Nanobody substitutions against a Fic protein

The target is the filamentation induced by cAMP protein Fic from Betaproteobacteria, possibly just one domain of it.

Target sequence: MLAKAGFWQRWAGTPMNARQIKLLNRLLDGFAGQLTSGKWAAIAKCSSDTALRDIHELLQRGVLVKRDAGGRSTSYALASPTSGLEVP

Starting nanobody sequence, numbered sequentially from its first residue: QVQLQESGGGLVQPGGSLRLSCAASGSPISRYDMGWYRQDPGKGRELVALIDTDGEAYYAGSVKGRFTISRDNAKNTVYLEMSSLKPEDTAVYYCNAERNNYRYGYLDFWGQGTQVTVSS

This is the structural model for those sequences.
């Protein structure tokens, strides 16, 4: 499970809207299934087009990656949330 | 490793109500996100409702306020209460269980579906 504080520290300089923050926190808290755009729309209470736009922004910025789950539906996951080599 | 069996579908008039049940066997559903999807012929499956392992429910916009998903982990069963049904709700409804498994990665399981028909 990813550390929430480390994730948000890594992405502190990236502007995000409230829907994106909500869904990223949901992924960080543990998500038993896979995140699809349909689930994004349902959780964020937004349109399918808005969900895809929110997701696309996070893909472009490297916050999310696409996963090929072997089915017909595309799913998304957090990119490697910490690759930093910072030592205190 | 989970088998899912839907029931409760049928023919109903517009404005009517139905309750779908999804009985699970093989494994407890307590660690699975559970969902209901629906499908018209020739189209992909569309999410209708999702209930996560913590019991939080989420809905597609087209059914919000009319449908209620619930889970009963003790009975290993998930329900979809459908009210104010419209002809547009006509579809085959499928139950879904999914989780990430530490050994086998992502797992998902589907029932065989139950027909709901909303017609005069």
């Amino acid at each position: 499970m990813l550390a929430k504080a480390g994730f948000w520290q890594r992405w502190a300089g990236t502007p995000m809207n409230a829907r994106q923050i909500k869904l990223l926190n949901r992924l960080l808290d543990g998500f038993a299934g896979q995140l699809t755009s349909g689930k994004w729309a349902a959780i964020a209470k937004c349109s399918s087009d808005t969900a895809l736009r929110d997701i696309h922004e996070l893909l472009q910025r490297g916050v999310l990656v696409k996963r090929d789950a072997g089915g017909r539906s595309t799913s998304y996951a957090l990119a490697s949330p910490t690759s930093g080599l910072e030592v205190p | 490793q989970v088998q899912l069996q839907e029931s409760g579908g049928g023919l109903v008039q517009p404005g009517g109500s139905l309750r779908l049940s999804c009985a699970a066997s093989g494994s407890p559903i307590s660690r699975y996100d559970m969902g209901w999807y629906r499908q018209d012929p020739g189209k992909g499956r569309e999410l209708v409702a999702l209930i996560d392992t913590d019991g939080e429910a989420y809905y597609a916009g087209s059914v919000k306020g009319r449908f209620t998903i619930s889970r009963d982990n003790a009975k290993n069963t998930v329900y979809l209460e459908m009210s104010s049904l419209k002809p547009e709700d006509t579809a085959v409804y499928y139950c879904n269980a999914e989780r990430n498994n530490y050994r086998y990665g992502y797992l998902d399981f589907w029932g065989q579906g139950t027909q709901v028909t909303v017609s005069s």

All structures and changes in binding described here are computed predictions, and none has been checked by experiment.

The first candidate is Y58V, in the nanobody's CDR2, and it is far inferior to the starting design by the score. The original tyrosine lays its ring against A42 and I43 on a target helix. With valine, the model cannot settle on a reliable complex. Valine is hydrophobic but short and branched, so it probably cannot cover the same surface. The starting design remains the running best.

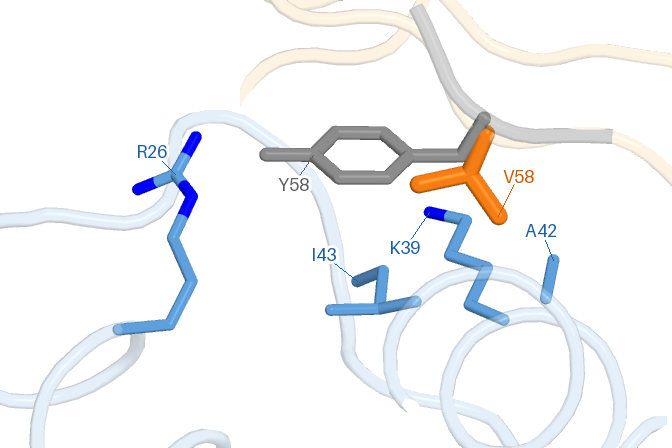
Y58V laid onto the earlier pose near target R26, K39, A42 and I43, with the old side chain in gray, the new one in orange and target residues in blue. The close-ups each come from a single predicted structure, whose polar contacts are dashed; the text counts only contacts that most of the models share.

L50F, also in CDR2, is superior by the score. The leucine touches only target K39, whereas phenylalanine keeps that contact and also reaches target F31 and I43. The larger ring likely fills space between the F31 loop and the helix, where an aromatic side chain, an aliphatic one and the hydrocarbon stem of a lysine offer nonpolar company. F50 is carried forward in the new running best.

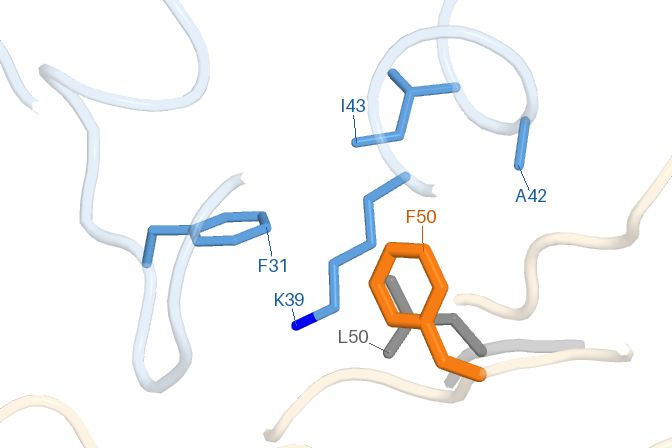
L50F beside target F31, K39, A42 and I43.

Y58I/N100D pairs a CDR2 substitution with one in CDR3, and the score puts it far below the running best. Before the change, Y58 rests on target A42 and I43, and N100 forms a hydrogen bond with target A32, backbone to backbone. Afterward there is no dependable binding geometry to inspect. Losing the ring at 58 is a plausible cause, given the valine result, but this pair cannot separate the two substitutions.

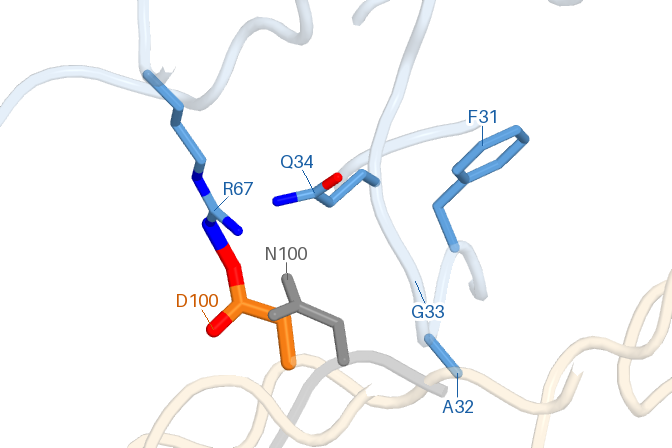
The N100D substitution with target F31, A32, G33, Q34 and R67.

With E98I/N100H, both in CDR3, the design is far inferior by the score. The nanobody's E98 lies against target G33, hydrogen bonds to the backbone of Q34 and forms a salt bridge with K39. Isoleucine can make neither polar interaction. Histidine at 100 could in principle keep the backbone bond to target A32, but the model finds no convincing arrangement, and either substitution could be responsible.

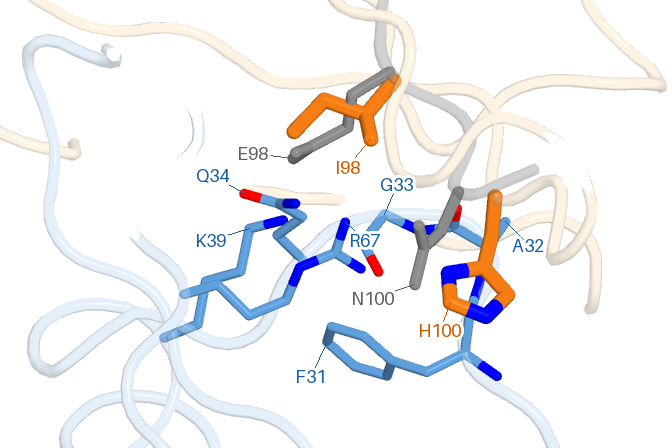
E98I/N100H laid onto the earlier pose, with target F31, A32, G33, Q34, K39 and R67.

R31Q, in CDR1, comes out about level by the score. The nanobody's arginine only grazes target A32, and glutamine does the same. This position seems to sit at the edge of the interface, where removing a positive charge matters little. The running best keeps R31.

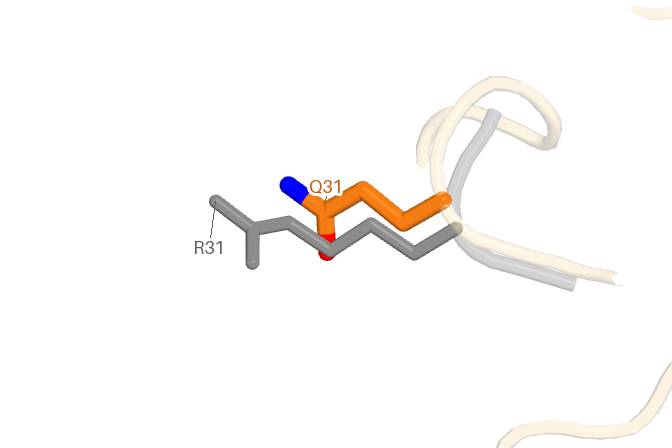
R31Q, with no target residue near enough to be drawn.

Y58R is far inferior to the running best by the score. The tyrosine's contact with target A42 and I43 gives way to a complex the model cannot place reliably. Arginine has plenty of reach, so length alone does not appear to be enough. A flexible, charged side chain is probably a poor cover for this nonpolar patch, and target R26 nearby may repel it.

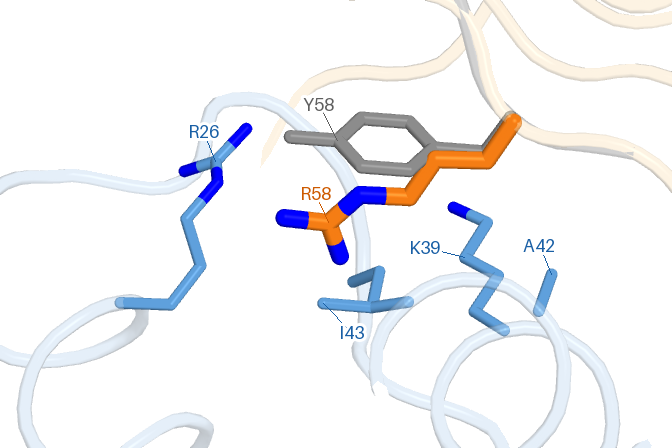
Y58R laid onto the earlier pose, with target R26, K39, A42 and I43.

By the score, the CDR3 pair E98S/R99Y is also far inferior. Serine removes the carboxylate that pairs with target K39 and shortens the side chain that reaches the G33 and Q34 stretch. The nanobody's R99 only brushes target A32 and G33, which makes position 98 the stronger suspect. Still, the variant yields no trustworthy structure, and a tyrosine at 99 could cause trouble of its own.

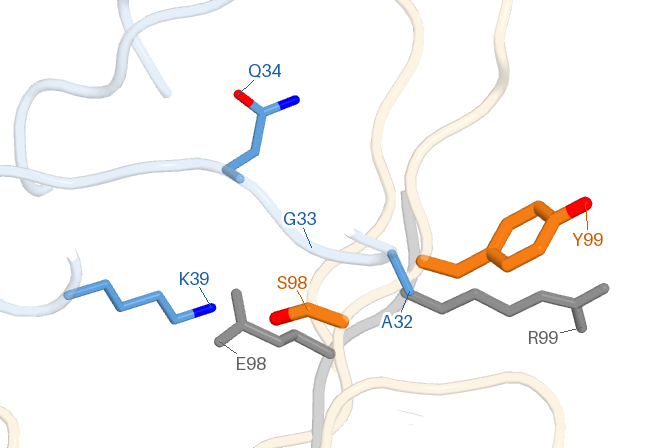
E98S/R99Y with target A32, G33, Q34 and K39.

Y58H/Y59H, in CDR2, is roughly equal to the running best by the score. H58 keeps the contact with target A42 and I43 and adds a hydrogen bond to target R26, while position 59 only skims A42 as either residue. Histidine is flat and aromatic like tyrosine, which suggests that ring shape is what this patch needs. The added hydrogen bond brings no net gain in this pair, and both tyrosines stay.

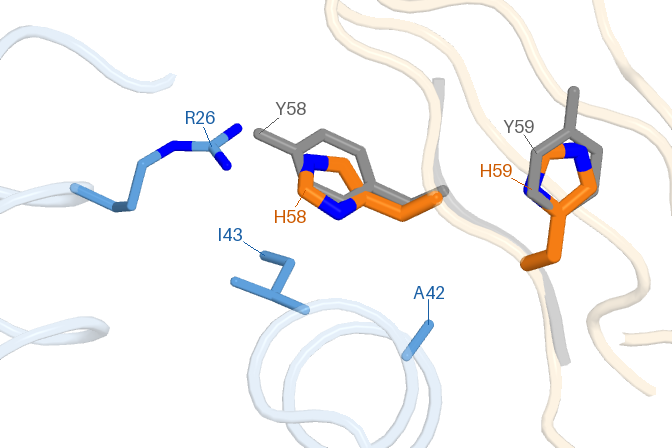
Y58H/Y59H beside target R26, A42 and I43.

For Y32T/Y58L, the score is far inferior. The nanobody's Y32, in CDR1, has no consistent contact with the target, while Y58 covers target A42 and I43. The variant has no well-defined docking position. Leucine's result fits the idea that hydrophobicity cannot stand in for a ring at 58, although the threonine might also disturb the shape of CDR1.

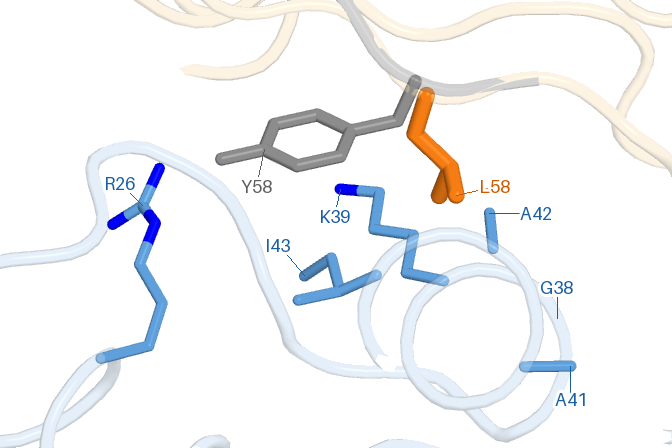
The Y58L substitution laid onto the earlier pose, with target R26, G38, K39, A41, A42 and I43.

E98S on its own is far inferior by the score. The model again loses a reliable complex, so this substitution is enough to produce that result without R99Y. Serine can form hydrogen bonds, but it is short and neutral. It probably cannot replace a glutamate that engages both the charge of target K39 and the backbone of target Q34.

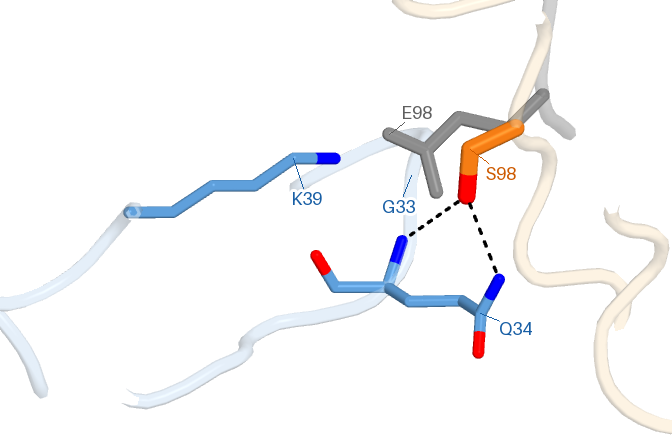
E98S with target G33, Q34 and K39.

N100D/N101R, in CDR3, proves superior by the score. D100 retains the backbone hydrogen bond with target A32, and it now lies against target Q34, hydrogen bonds to it and forms a salt bridge with target R67. Aspartate is nearly the same shape as asparagine, so it can add a complementary charge without needing more room. R101 reaches target P88, where N101 had no lasting contact, and the nanobody's Y104 picks up target V87.

The credit cannot be divided between the two substitutions, and both join F50 in the running best. Since D100 is tolerated here, Y58I becomes the likelier cause of the earlier Y58I/N100D result.

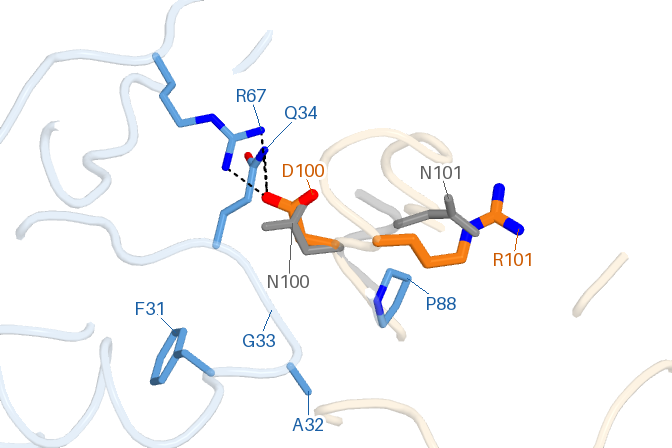
N100D/N101R with target F31, A32, G33, Q34, R67 and P88.

D100M is inferior to this new running best by the score. Methionine preserves the backbone bond to target A32, which needs no particular side chain, but loses the interactions with target Q34 and the salt bridge to R67. The contact between the nanobody's Y104 and target V87 also disappears. Because R101 is still present, this supports a contribution from the aspartate itself, perhaps including holding CDR3 in position.

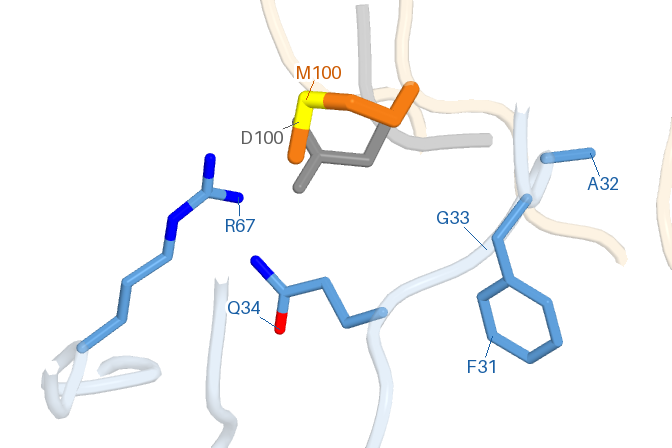
D100M with target F31, A32, G33, Q34 and R67.

Y58V/Y106R lands far below the running best by the score. At this stage the nanobody's Y106, in CDR3, rests against target Q34 and R72, and Y58 still covers target A42 and I43. With both rings gone, the model gives no credible complex. An arginine near target R72 could be repelled, but Y58V was already very damaging alone, so little can be concluded about position 106.

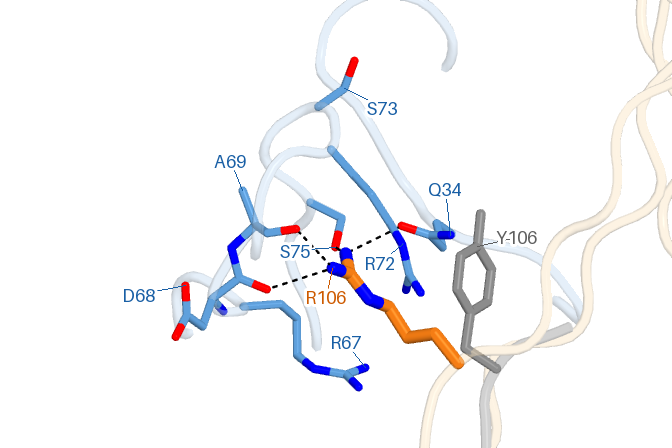
The Y106R substitution with target Q34, R67, D68, A69, R72, S73 and S75.

F50L, a return to the original leucine, is inferior by the score. The side chain loses target F31 and I43 and is left with only K39. This mirrors the earlier L50F result with a different CDR3, strengthening the inference that the ring helps by spanning the target's loop and helix. F50 stays.

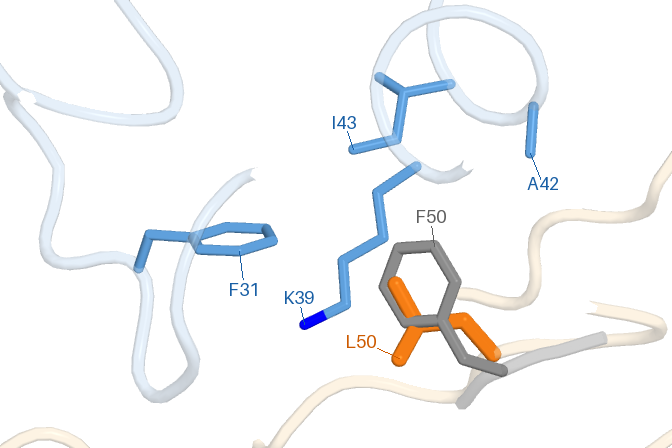
F50L beside target F31, K39, A42 and I43.

The score rates R31L/Y58R far inferior. The nanobody's R31 has only a glancing contact with target A32, whereas Y58 supplies the ring over target A42 and I43. The variant cannot be placed on the target with any certainty. Y58R alone behaved the same way, so it is a sufficient explanation, and the effect of leucine at 31 remains unknown.

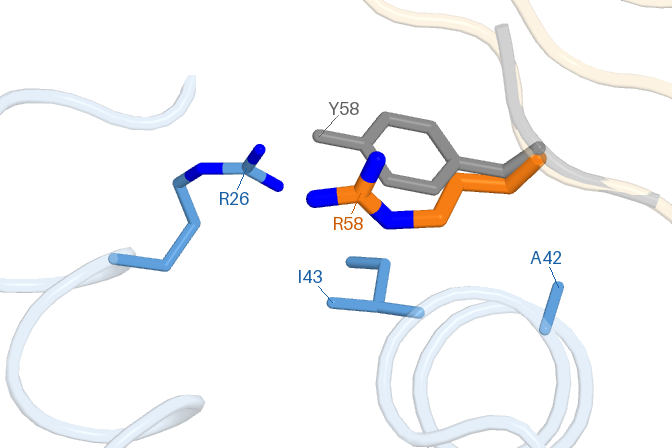
The Y58R substitution laid onto the earlier pose, with target R26, A42 and I43.

Y106W is inferior by the score. Tyrosine contacts target Q34 and R72, while tryptophan keeps Q34 and trades R72 for G33. Elsewhere, the nanobody's R103 gains a contact with target E86, and D100 no longer nestles against Q34. The bulkier ring may shift CDR3 unfavorably, though this mix of gains and losses does not clearly explain the result. Y106 is retained.

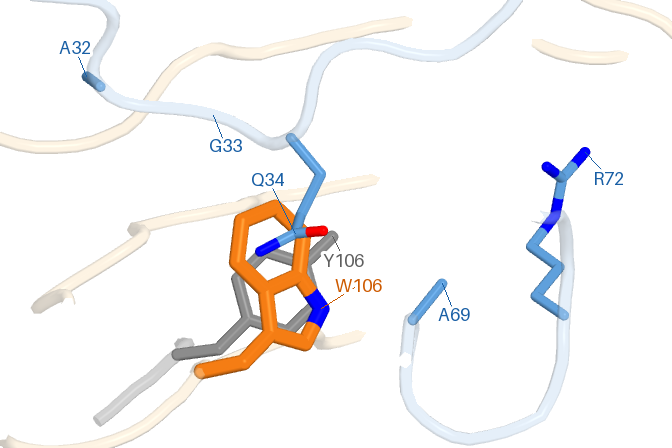
Y106W with target A32, G33, Q34, A69 and R72.

E98D is superior by the score and becomes the running best. Aspartate keeps the contact with target G33, the hydrogen bond to the Q34 backbone and the salt bridge with K39, and it also fits against Q34. Several neighbors adjust. The nanobody's D33 gains a salt bridge to target K39, Y102 gains a backbone hydrogen bond to target R67, and Y106 reaches target A69, while D100 gives up its hydrogen bond to Q34.

Serine is also shorter than glutamate and fared very poorly, so shortening alone is not the explanation. More likely, keeping the carboxylate on a side chain one carbon shorter lets the surrounding loops settle more closely on the target.

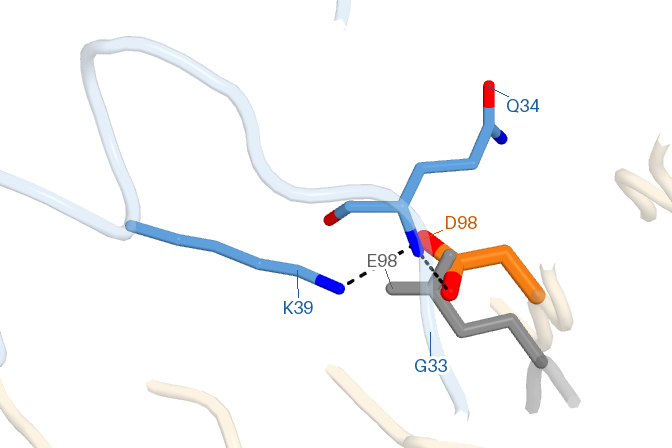
E98D with target G33, Q34 and K39.

The overall best design carries L50F/E98D/N100D/N101R. It is far superior to the start by the score, although its predicted interface is only moderately confident.

Final nanobody sequence: QVQLQESGGGLVQPGGSLRLSCAASGSPISRYDMGWYRQDPGKGRELVAFIDTDGEAYYAGSVKGRFTISRDNAKNTVYLEMSSLKPEDTAVYYCNADRDRYRYGYLDFWGQGTQVTVSS

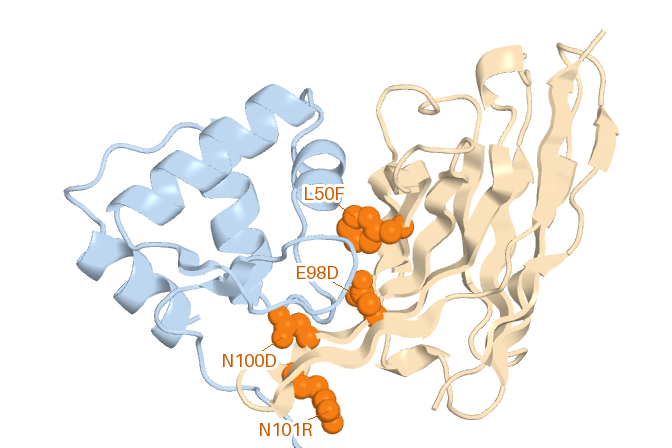
The whole final complex, with the target in pale blue, the nanobody in pale orange and the side chains that differ from the start as orange spheres.

Against the target's helical surface, the predictions favor flat rings in CDR2. Phenylalanine at 50 spans target F31, K39 and I43, and tyrosine at 58 covers target A42 and I43, with histidine apparently tolerated there. The framework residue L47 adds contact with target G38 and K39.

The predictions also favor short acidic side chains facing the target's positive charges. The nanobody's D98 and D33 pair with target K39, D100 with R67, and D52 with R26. D33, D98 and D100 also hydrogen bond to the target backbone from A32 to Q34. The CDR3 tyrosines extend the interface over target loops, with Y102 at P81 and L85, Y104 at V87, and Y106 at Q34, A69 and G70. Of these contacts, those of D33, L47, D52, Y102 and Y104 were never probed by substitution, and the separate value of R101 is unresolved. The nanobody's K64 remains near the like charge of target K45, also untested.

The changes the predictions argue against are aliphatic residues or arginine at 58, leucine at 50, removing the acid at 98, trading D100 for methionine, and enlarging Y106 to tryptophan. What this target appears to want is well-fitted rings on its nonpolar patch and compact carboxylates beside its lysine and arginines.